The target is an FHA domain-containing protein from Chloroflexota, and the sequence shown may be a single domain of it.

Target sequence: MSNEPERNVFLIINQQITPLIKDVTSFGRLLDNDVVLQDESISRHHAEICSEDGKYILIDKNSTSGTFVNGRRIARCVLNSGDLISLATLQIMFVNNNSKIADHSALATNNLVLKSNRKGDPDGA

The site spans several strands and their neighbouring loops, and the binder is a 115-residue nanobody.

Starting design: QLQLVESGGGLVQAGGSMRLSCAASRNIIDYIMGWHRQAPGKQRELVAKILGGDTLYADSVKGRFTISRDNTKNTVYLQMNSLKVEDTAVYYCAARPAISLLDYWGQGTQVTVSS

Structure prediction before any mutation:
């Protein structure tokens, strides 16, 4: 029945892995959300994560207690791998292994920059 | 691995009642349990969901169908009253943890409503 991508992009909630397999994943207290959070401090429709062009965007849906990324309140935030999302008392880690592939390319570029900048002439060459 | 087994389907006349059961292979207290149905040639559609004391019904069944659960038996029920010919479908039990996007499904049980 289910042929899920196992480990490319996922959430860690209460030490459980939840793959992000939908274009829009909704969070809230009501049963019509994808992730249902039965906590009175969670709004009925609290937040969403939207997938677009390989980016994952967290959007607060005018929640009462707010939506936070790494301790900062947001209305809209592009998520990076390792970001910690907070909805009331719930902590969610966002993981994007596709970003790791891109990060390896960036590291290789940085290594090339380091070599070319070894004796980067003080005169600005 | 969660296994779900539906029972209670069969043939019933329009206006009649029927109760479906779904037995789970383990504790279901933290699962969103649900019933879906698929009529011939149609897409599978949600009928009802339950988590704790909260329920959600499709508009087409509100007031006629009732979802309930017995956590001591790890069983979910669908009481179907005032049945109509258009309720004819294969009914599937579904389960997923509240924080998961992946459903477990039963094999389905046929409900046939004759006029």
């Amino acid at each position: 029945m289910s042929n899920e991508p196992e480990r490319n992009v996922f959430l860690i909630i209460n030490q459980q892995i939840t793959p992000l397999i939908k274009d829009v994943t909704s969070f809230g207290r009501l049963l019509d959300n994808d992730v249902v959070l039965q906590d009175e401090s969670i709004s009925r429709h609290h937040a969403e994560i939207c997938s677009e062009d390989g980016k994952y965007i967290l959007i607060d849906k005018n929640s009462t207690s707010g939506t936070f990324v790494n301790g900062r309140r947001i209305a809209r935030c592009v998520l990076n791998s390792g970001d910690l999302i907070s909805l009331a008392t719930l902590q969610i880690m966002f993981v994007n292994n596709n970003s790791k592939i891109a990060d390896h390319s960036a590291l290789a570029t940085n290594n090339l920059v380091l070599k070319s900048n070894r004796k980067g002439d003080p005169d600005g060459a | 691995q969660l296994q779900l087994v539906e029972s209670g389907g069969g043939l019933v006349q329009a206006g009649g009642s029927m109760r479906l059961s779904c037995a789970a292979s383990r504790n279901i207290i933290d699962y969103i349990m649900g019933w879906h149905r698929q009529a011939p040639g149609k897409q599978r559609e949600l009928v009802a969901k339950i988590l704790g004391g909260d329920t959600l019904y499709a508009d087409s069944v509100k007031g006629r169908f009732t979802i309930s659960r017995d956590n001591t038996k790890n069983t979910v029920y669908l009481q179907m009253n005032s049945l109509k010919v258009e309720d004819t479908a294969v009914y599937y039990c579904a389960a997923r943890p509240a924080i998961s996007l992946l459903d477990y499904w039963g094999q389905g049980t046929q409900v046939t409503v004759s006029s």

All structures here are computed, and each effect reflects a model's assessment of the interface rather than a measurement. Numbering runs sequentially along each chain and follows no antibody scheme.

At the start, the binder's I32 in CDR1 and L51, D54 and L56 in CDR2 gather around target L31, while binder K49 hydrogen-bonds to that residue's backbone. In CDR3, R96 bonds to the backbone of target D34, and A98 pairs backbone to backbone with target V36. Binder I99 and L101 lie against a patch that includes target I13, T18 and V35. This design is the current lead.

I32V, compared with the current lead, is predicted to reduce affinity for the target. This CDR1 isoleucine rests against target L31 and V36, and valine still reaches both. With one carbon fewer, it probably fills that hydrophobic space less snugly. Contact with target V35 also passes from binder I99 to L101.

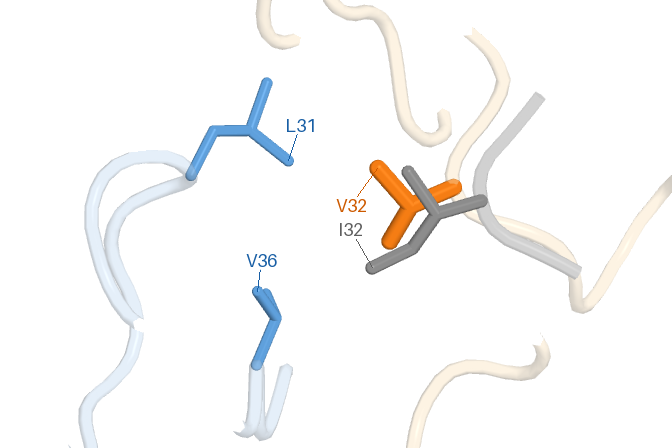
I32V beside target L31 and V36, with the old side chain in gray, the new one in orange and target residues in blue. Throughout, dashed lines are the polar contacts of just the one model drawn; a bond that most other predictions lack is treated as absent in the text.

Once A98P is made in CDR3, the modelled interaction with the target is undermined. Alanine sits against target V36 and shares a backbone hydrogen bond with it, whereas proline holds no lasting contact. In this loop, the ring's restricted geometry may pull the backbone away from the target strand.

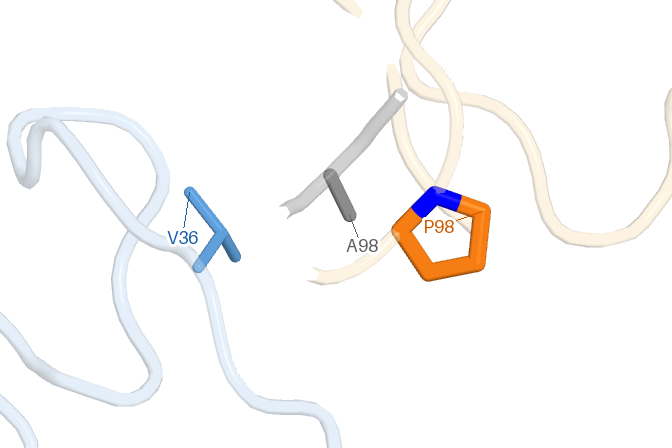
A98P, shown with target V36.

Together, G52N in CDR2 and P97N in CDR3 make predicted binding stronger. Neither original residue has a stable contact. N97 now hydrogen-bonds to target Q16, N52 grazes target Q38, and binder K49 settles against target L31. The bonds from binder R96 and A98 drop out, as does the contact between binder I99 and target V35. Polar amides plausibly suit the two glutamines, though neither change can be credited alone. Both carry forward in the current lead.

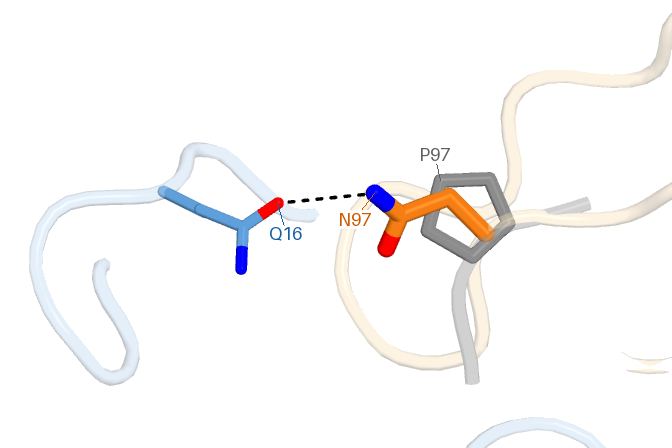
P97N, shown with target Q16.

Computed engagement of the target wanes with L56I and A98V. In CDR2, isoleucine keeps leucine's contacts with target L31 and D32. In CDR3, valine only brushes target V35 and V36, as alanine does, and adds a light touch on target Q38. Binder N97 loses its bond to target Q16. Branching close to the backbone may be awkward at either position.

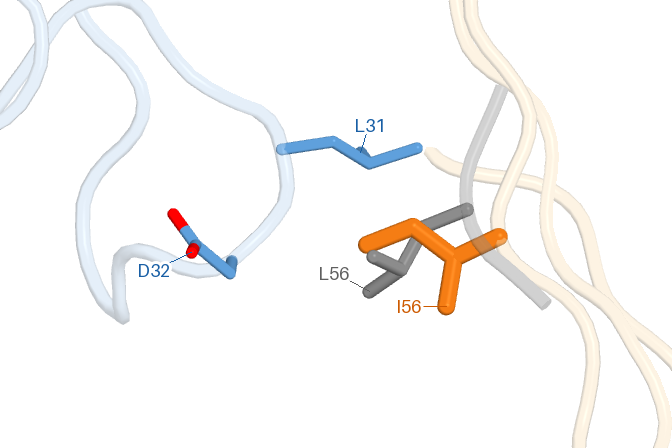
L56I, shown with target L31 and D32.

Predicted affinity after D103E is improved. Neither acid at this CDR3 position contacts the target steadily, but binder R96 regains its bond to the backbone of target D34, and binder A98 pairs with target V36 again. The effect looks indirect, with the longer side chain perhaps helping the loop settle. The current lead now carries G52N, P97N and D103E.

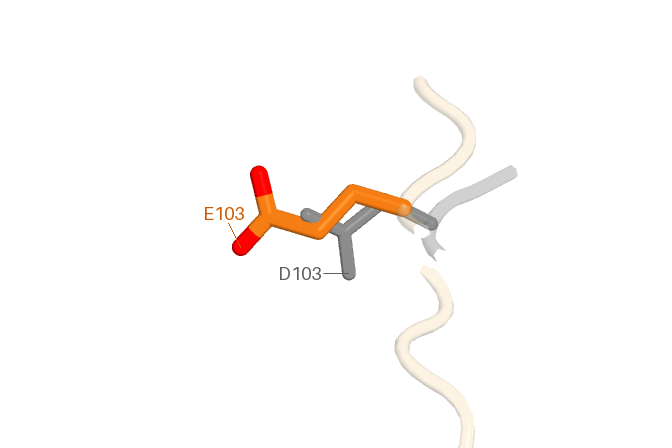
D103E, with no target residue near enough to be drawn.

Relative to the current lead, I99N is predicted to reduce affinity sharply. This CDR3 isoleucine lies against target I13 and Q16 and makes a backbone hydrogen bond with target T18. Of these, asparagine keeps only I13, and binder L51 also slips off target V36. A hydrophobic side chain here probably both covers the strand surface and holds the backbone where it can bond.

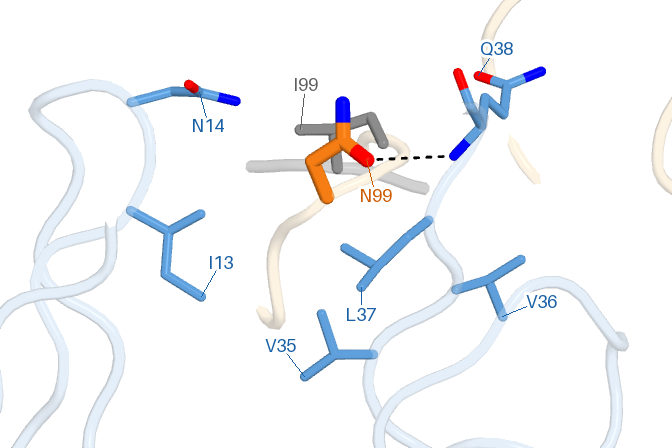
I99N, with the old binder laid onto the new pose, near target I13, N14 and V35 to Q38.

With L56Y in place, the computed interaction is weakened. Leucine in CDR2 fits against target L31 and D32, while tyrosine merely skims L31. The larger, flat ring seems unable to sit as closely against this target loop, so the added bulk gives less contact.

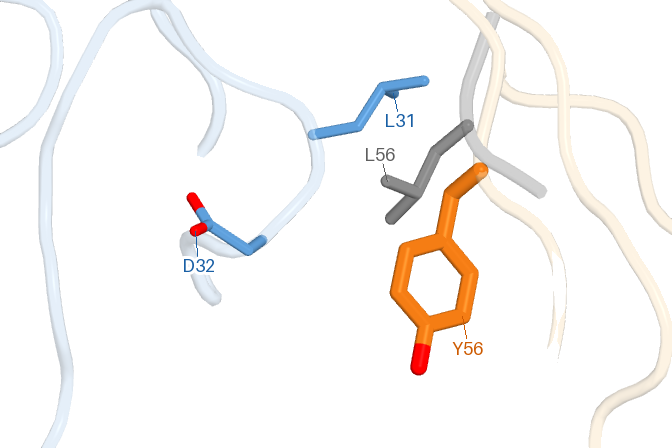
L56Y, shown with target L31 and D32.

R96L makes predicted binding weaker. The CDR3 arginine hydrogen-bonds to the backbone of target D34, and leucine finds no consistent partner. Its side chain has neither the reach nor the hydrogen-bond donors of arginine, which likely explains the loss. Binder L51 also leaves target V36.

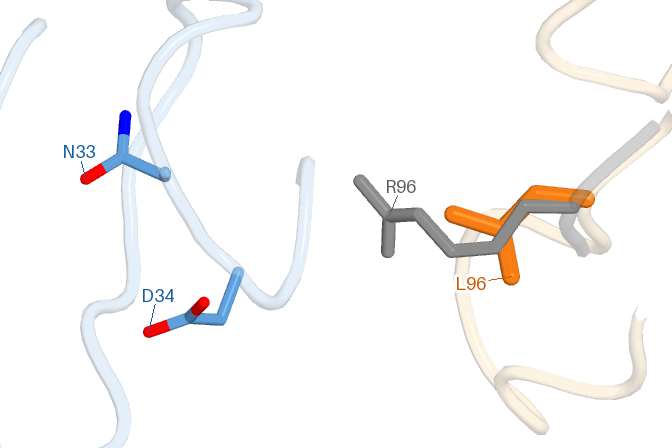
R96L, shown with target N33 and D34.

Engagement by the R96A variant declines in the model. The bond to target D34 again disappears, this time with no other contact lost. Since both a bulky and a small nonpolar replacement fall short, the missing polar contact is a likelier cause than crowding.

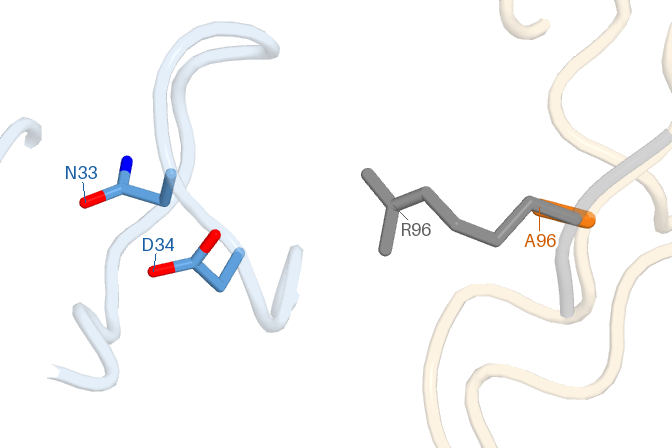
R96A, shown with target N33 and D34.

Expected affinity after S100G is greatly reduced. This CDR3 serine runs lightly along target Q16, I17, T18 and P19, and glycine keeps only a faint touch on T18. Next door, binder L101 trades target V35 for I21. Serine's own contacts seem too light to explain so large a drop, but glycine's flexibility may unsettle the segment that positions binder I99 and L101.

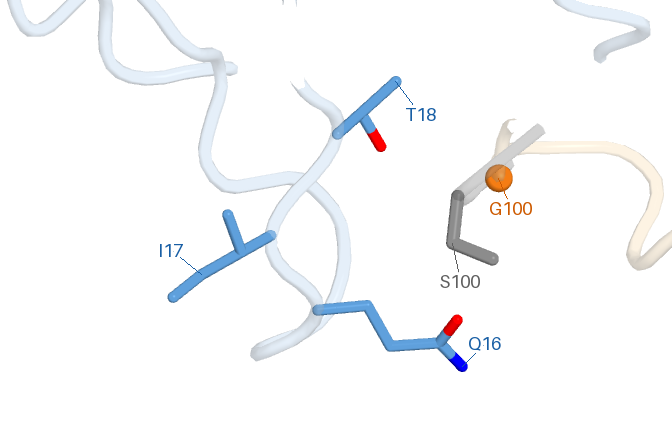
S100G, shown with target Q16, I17 and T18.

L51T with L101P is predicted to leave affinity far below that of the current lead. Before the changes, L51 in CDR2 covers target L31, V36 and Q38, and L101 in CDR3 covers target T18 and V35. The variant cannot be placed reliably on the target, so its contacts are unknown. Both changes remove hydrophobic bulk, and proline also constrains the backbone, so either could be responsible.

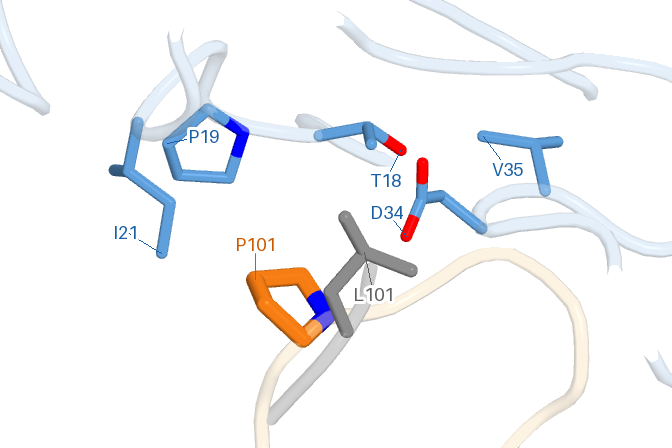
L101P, shown with target T18, P19, I21, D34 and V35.

Once S100D is made, the predicted interaction is undermined. Aspartate keeps serine's glancing contacts with target Q16 through P19, so the contacts do not explain the result. One possibility is the cost of partly shielding a charge from water with no positive partner in that stretch.

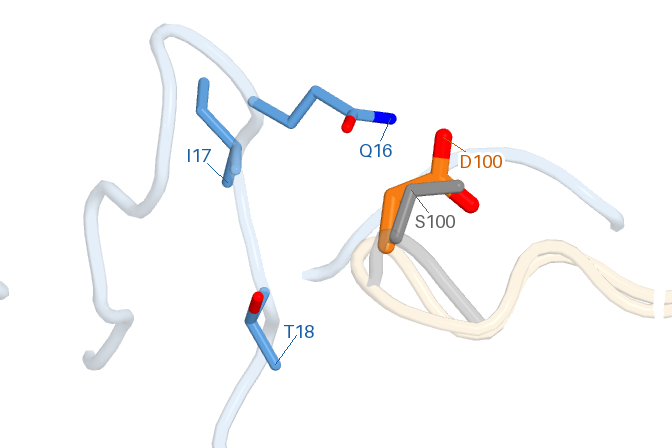
S100D, shown with target Q16, I17 and T18.

I50L and L101I together make modelled binding much weaker. Binder position 50 in CDR2 only grazes target L31 with either side chain. At 101, isoleucine leaves target T18 and V35 for I21, and binder N97 loses its bond to target Q16. The visible disruption is in CDR3, although this design alone cannot separate the two changes.

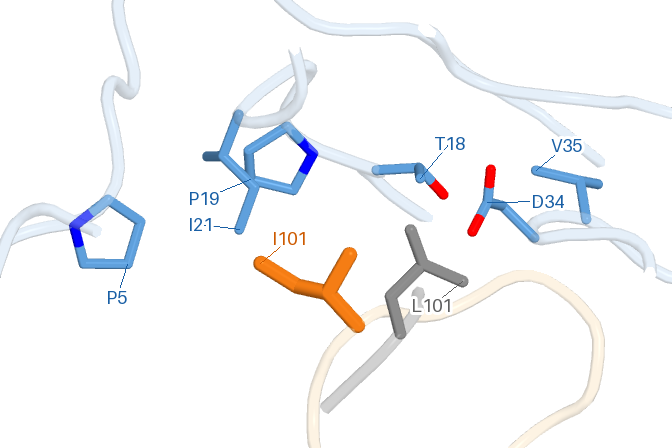
L101I, shown with target residues including T18, I21 and V35.

With T55H and S100R, predicted engagement falls. Histidine, like threonine, is a marginal CDR2 neighbour of target L31. Arginine at 100 leans onto target Q16, while binder N97 and I99 both lose their hold on that glutamine. The long side chain may be gaining its contact by displacing more useful ones.

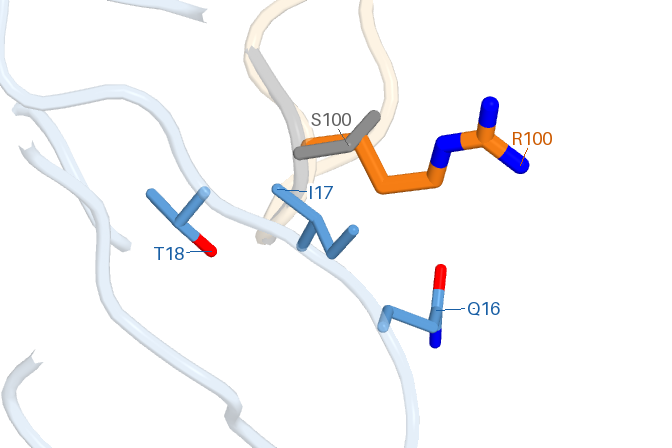
S100R, shown with target Q16, I17 and T18.

Computed affinity after S100W and L101W is steeply reduced. W100 presses against target I17, T18 and P19, which serine only brushes. W101 keeps leucine's partners, spreads to target P19, I21, T25 and D34, and hydrogen-bonds to the P19 backbone. Binder N97, however, loses target Q16. The broader contact does not account for the drop, and fitting two large rings may distort CDR3.

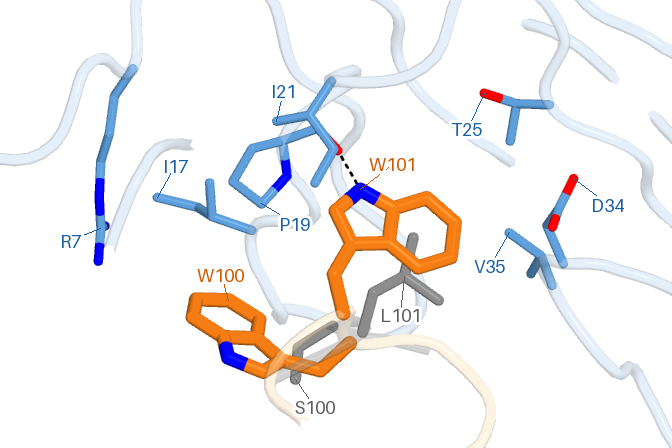
S100W and L101W, shown with target residues including I17, P19, I21, T25 and V35.

L101I alone, compared with the current lead, is predicted to cut affinity severely. The side chain moves from target T18 and V35 to P19, and the bond between binder N97 and target Q16 is lost. This change is therefore enough for a large loss without I50L. The two residues are the same size, which suggests that the position of the branch decides the fit.

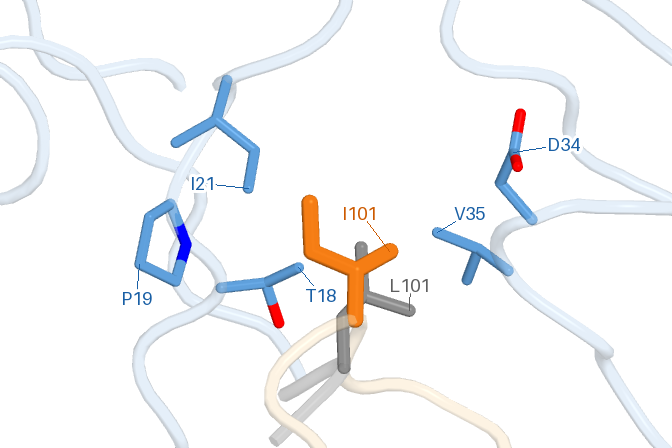
L101I, shown with target T18, P19, I21, D34 and V35.

Once N52S and S100Q are made, the modelled interaction is badly undermined. In the current lead, N52 hydrogen-bonds to target Q38, which the shorter serine hardly reaches. Glutamine at 100 stays in loose contact with target Q16 through T18, but binder L101 shifts from target T18 and V35 to D34. The lost bond and the displaced leucine could both contribute.

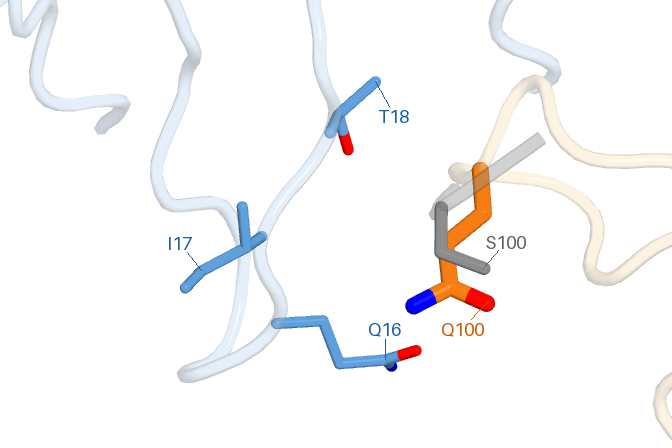
S100Q, shown with target Q16, I17 and T18.

A98P, now applied to the current lead, makes predicted binding stronger. Proline keeps both the packing and the backbone hydrogen bond with target V36, presumably bonding through its carbonyl, since it has no amide hydrogen. Binder L51 loses target V36, and no new contact explains the gain. The same change hurts the starting design, where it follows another proline. With N97 beside it and N52 and E103 also present, the ring may instead stiffen a loop shape that already fits. A98P carries forward.

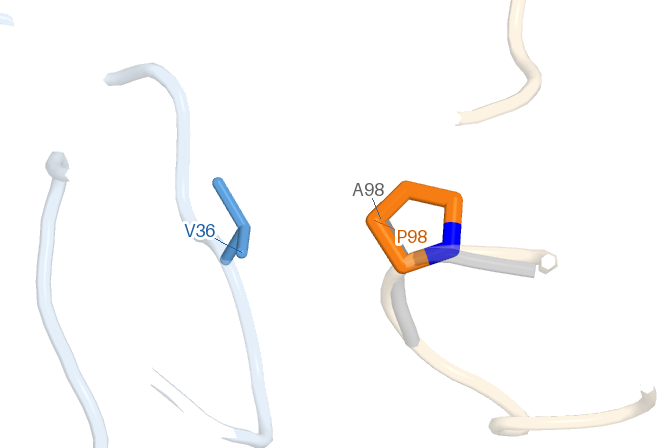
A98P, shown with target V36.

Engagement by the variant with S100G and L102H drops sharply in the prediction. Glycine gives up most of serine's light contacts and just skims target T18 and D34, while CDR3 position 102 has no regular partner before or after. Binder K49 loses its packing against target L31, binder N97 its bond to target Q16, and binder L101 its contact with target V35. S100G alone is very costly in the previous lead, so it may suffice here, and the effect of histidine is unresolved.

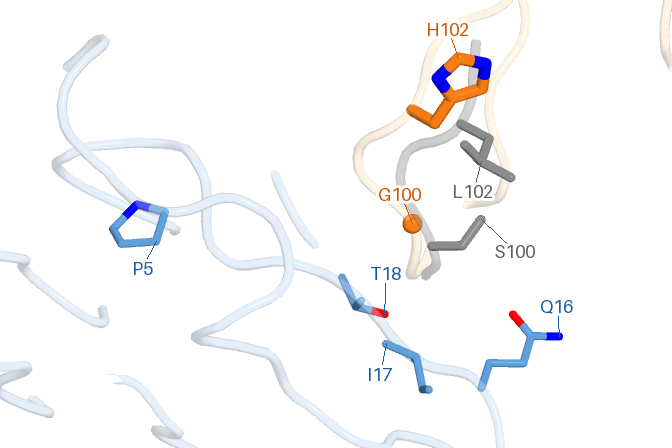
S100G and L102H, shown with target P5, Q16, I17 and T18.

The best design overall carries G52N, P97N, A98P and D103E. It is predicted to bind far better than the start, and its interface is modelled with confidence.

Final design: QLQLVESGGGLVQAGGSMRLSCAASRNIIDYIMGWHRQAPGKQRELVAKILNGDTLYADSVKGRFTISRDNTKNTVYLQMNSLKVEDTAVYYCAARNPISLLEYWGQGTQVTVSS

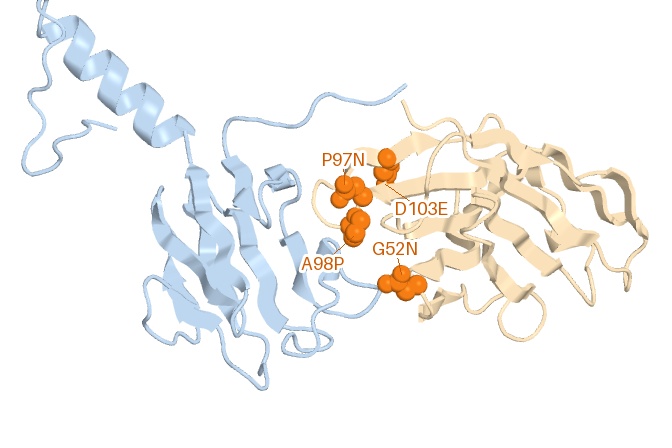
The final complex, with the target in pale blue, the binder in pale orange and side chains that differ from the start as orange spheres.

The predictions favor a binder that covers two patches with closely fitted aliphatic side chains. Around target L31, these are binder I32, L51 and L56. On the strands, they are binder I99 against target I13 and Q16, and binder L101 against target T18 and V35. Hydrogen bonds complete the fit: long basic side chains at binder 49 and 96 reach the backbones of target L31 and D34, and asparagines at binder 52 and 97 meet target Q38 and Q16.

The shape of CDR3 appears to matter as well. The predictions favor serine at 100 over every replacement tried, glutamate at 103, and proline at 98 in a loop that preserves the backbone bond to target V36. They disfavor shrinking binder I32, an aromatic ring at 56, a nonpolar residue at 96, a polar one at 99, and even leucine's isomer at 101. Extra contact from bulky side chains at 100 and 101 brings no predicted benefit when the bond to target Q16 is lost along the way.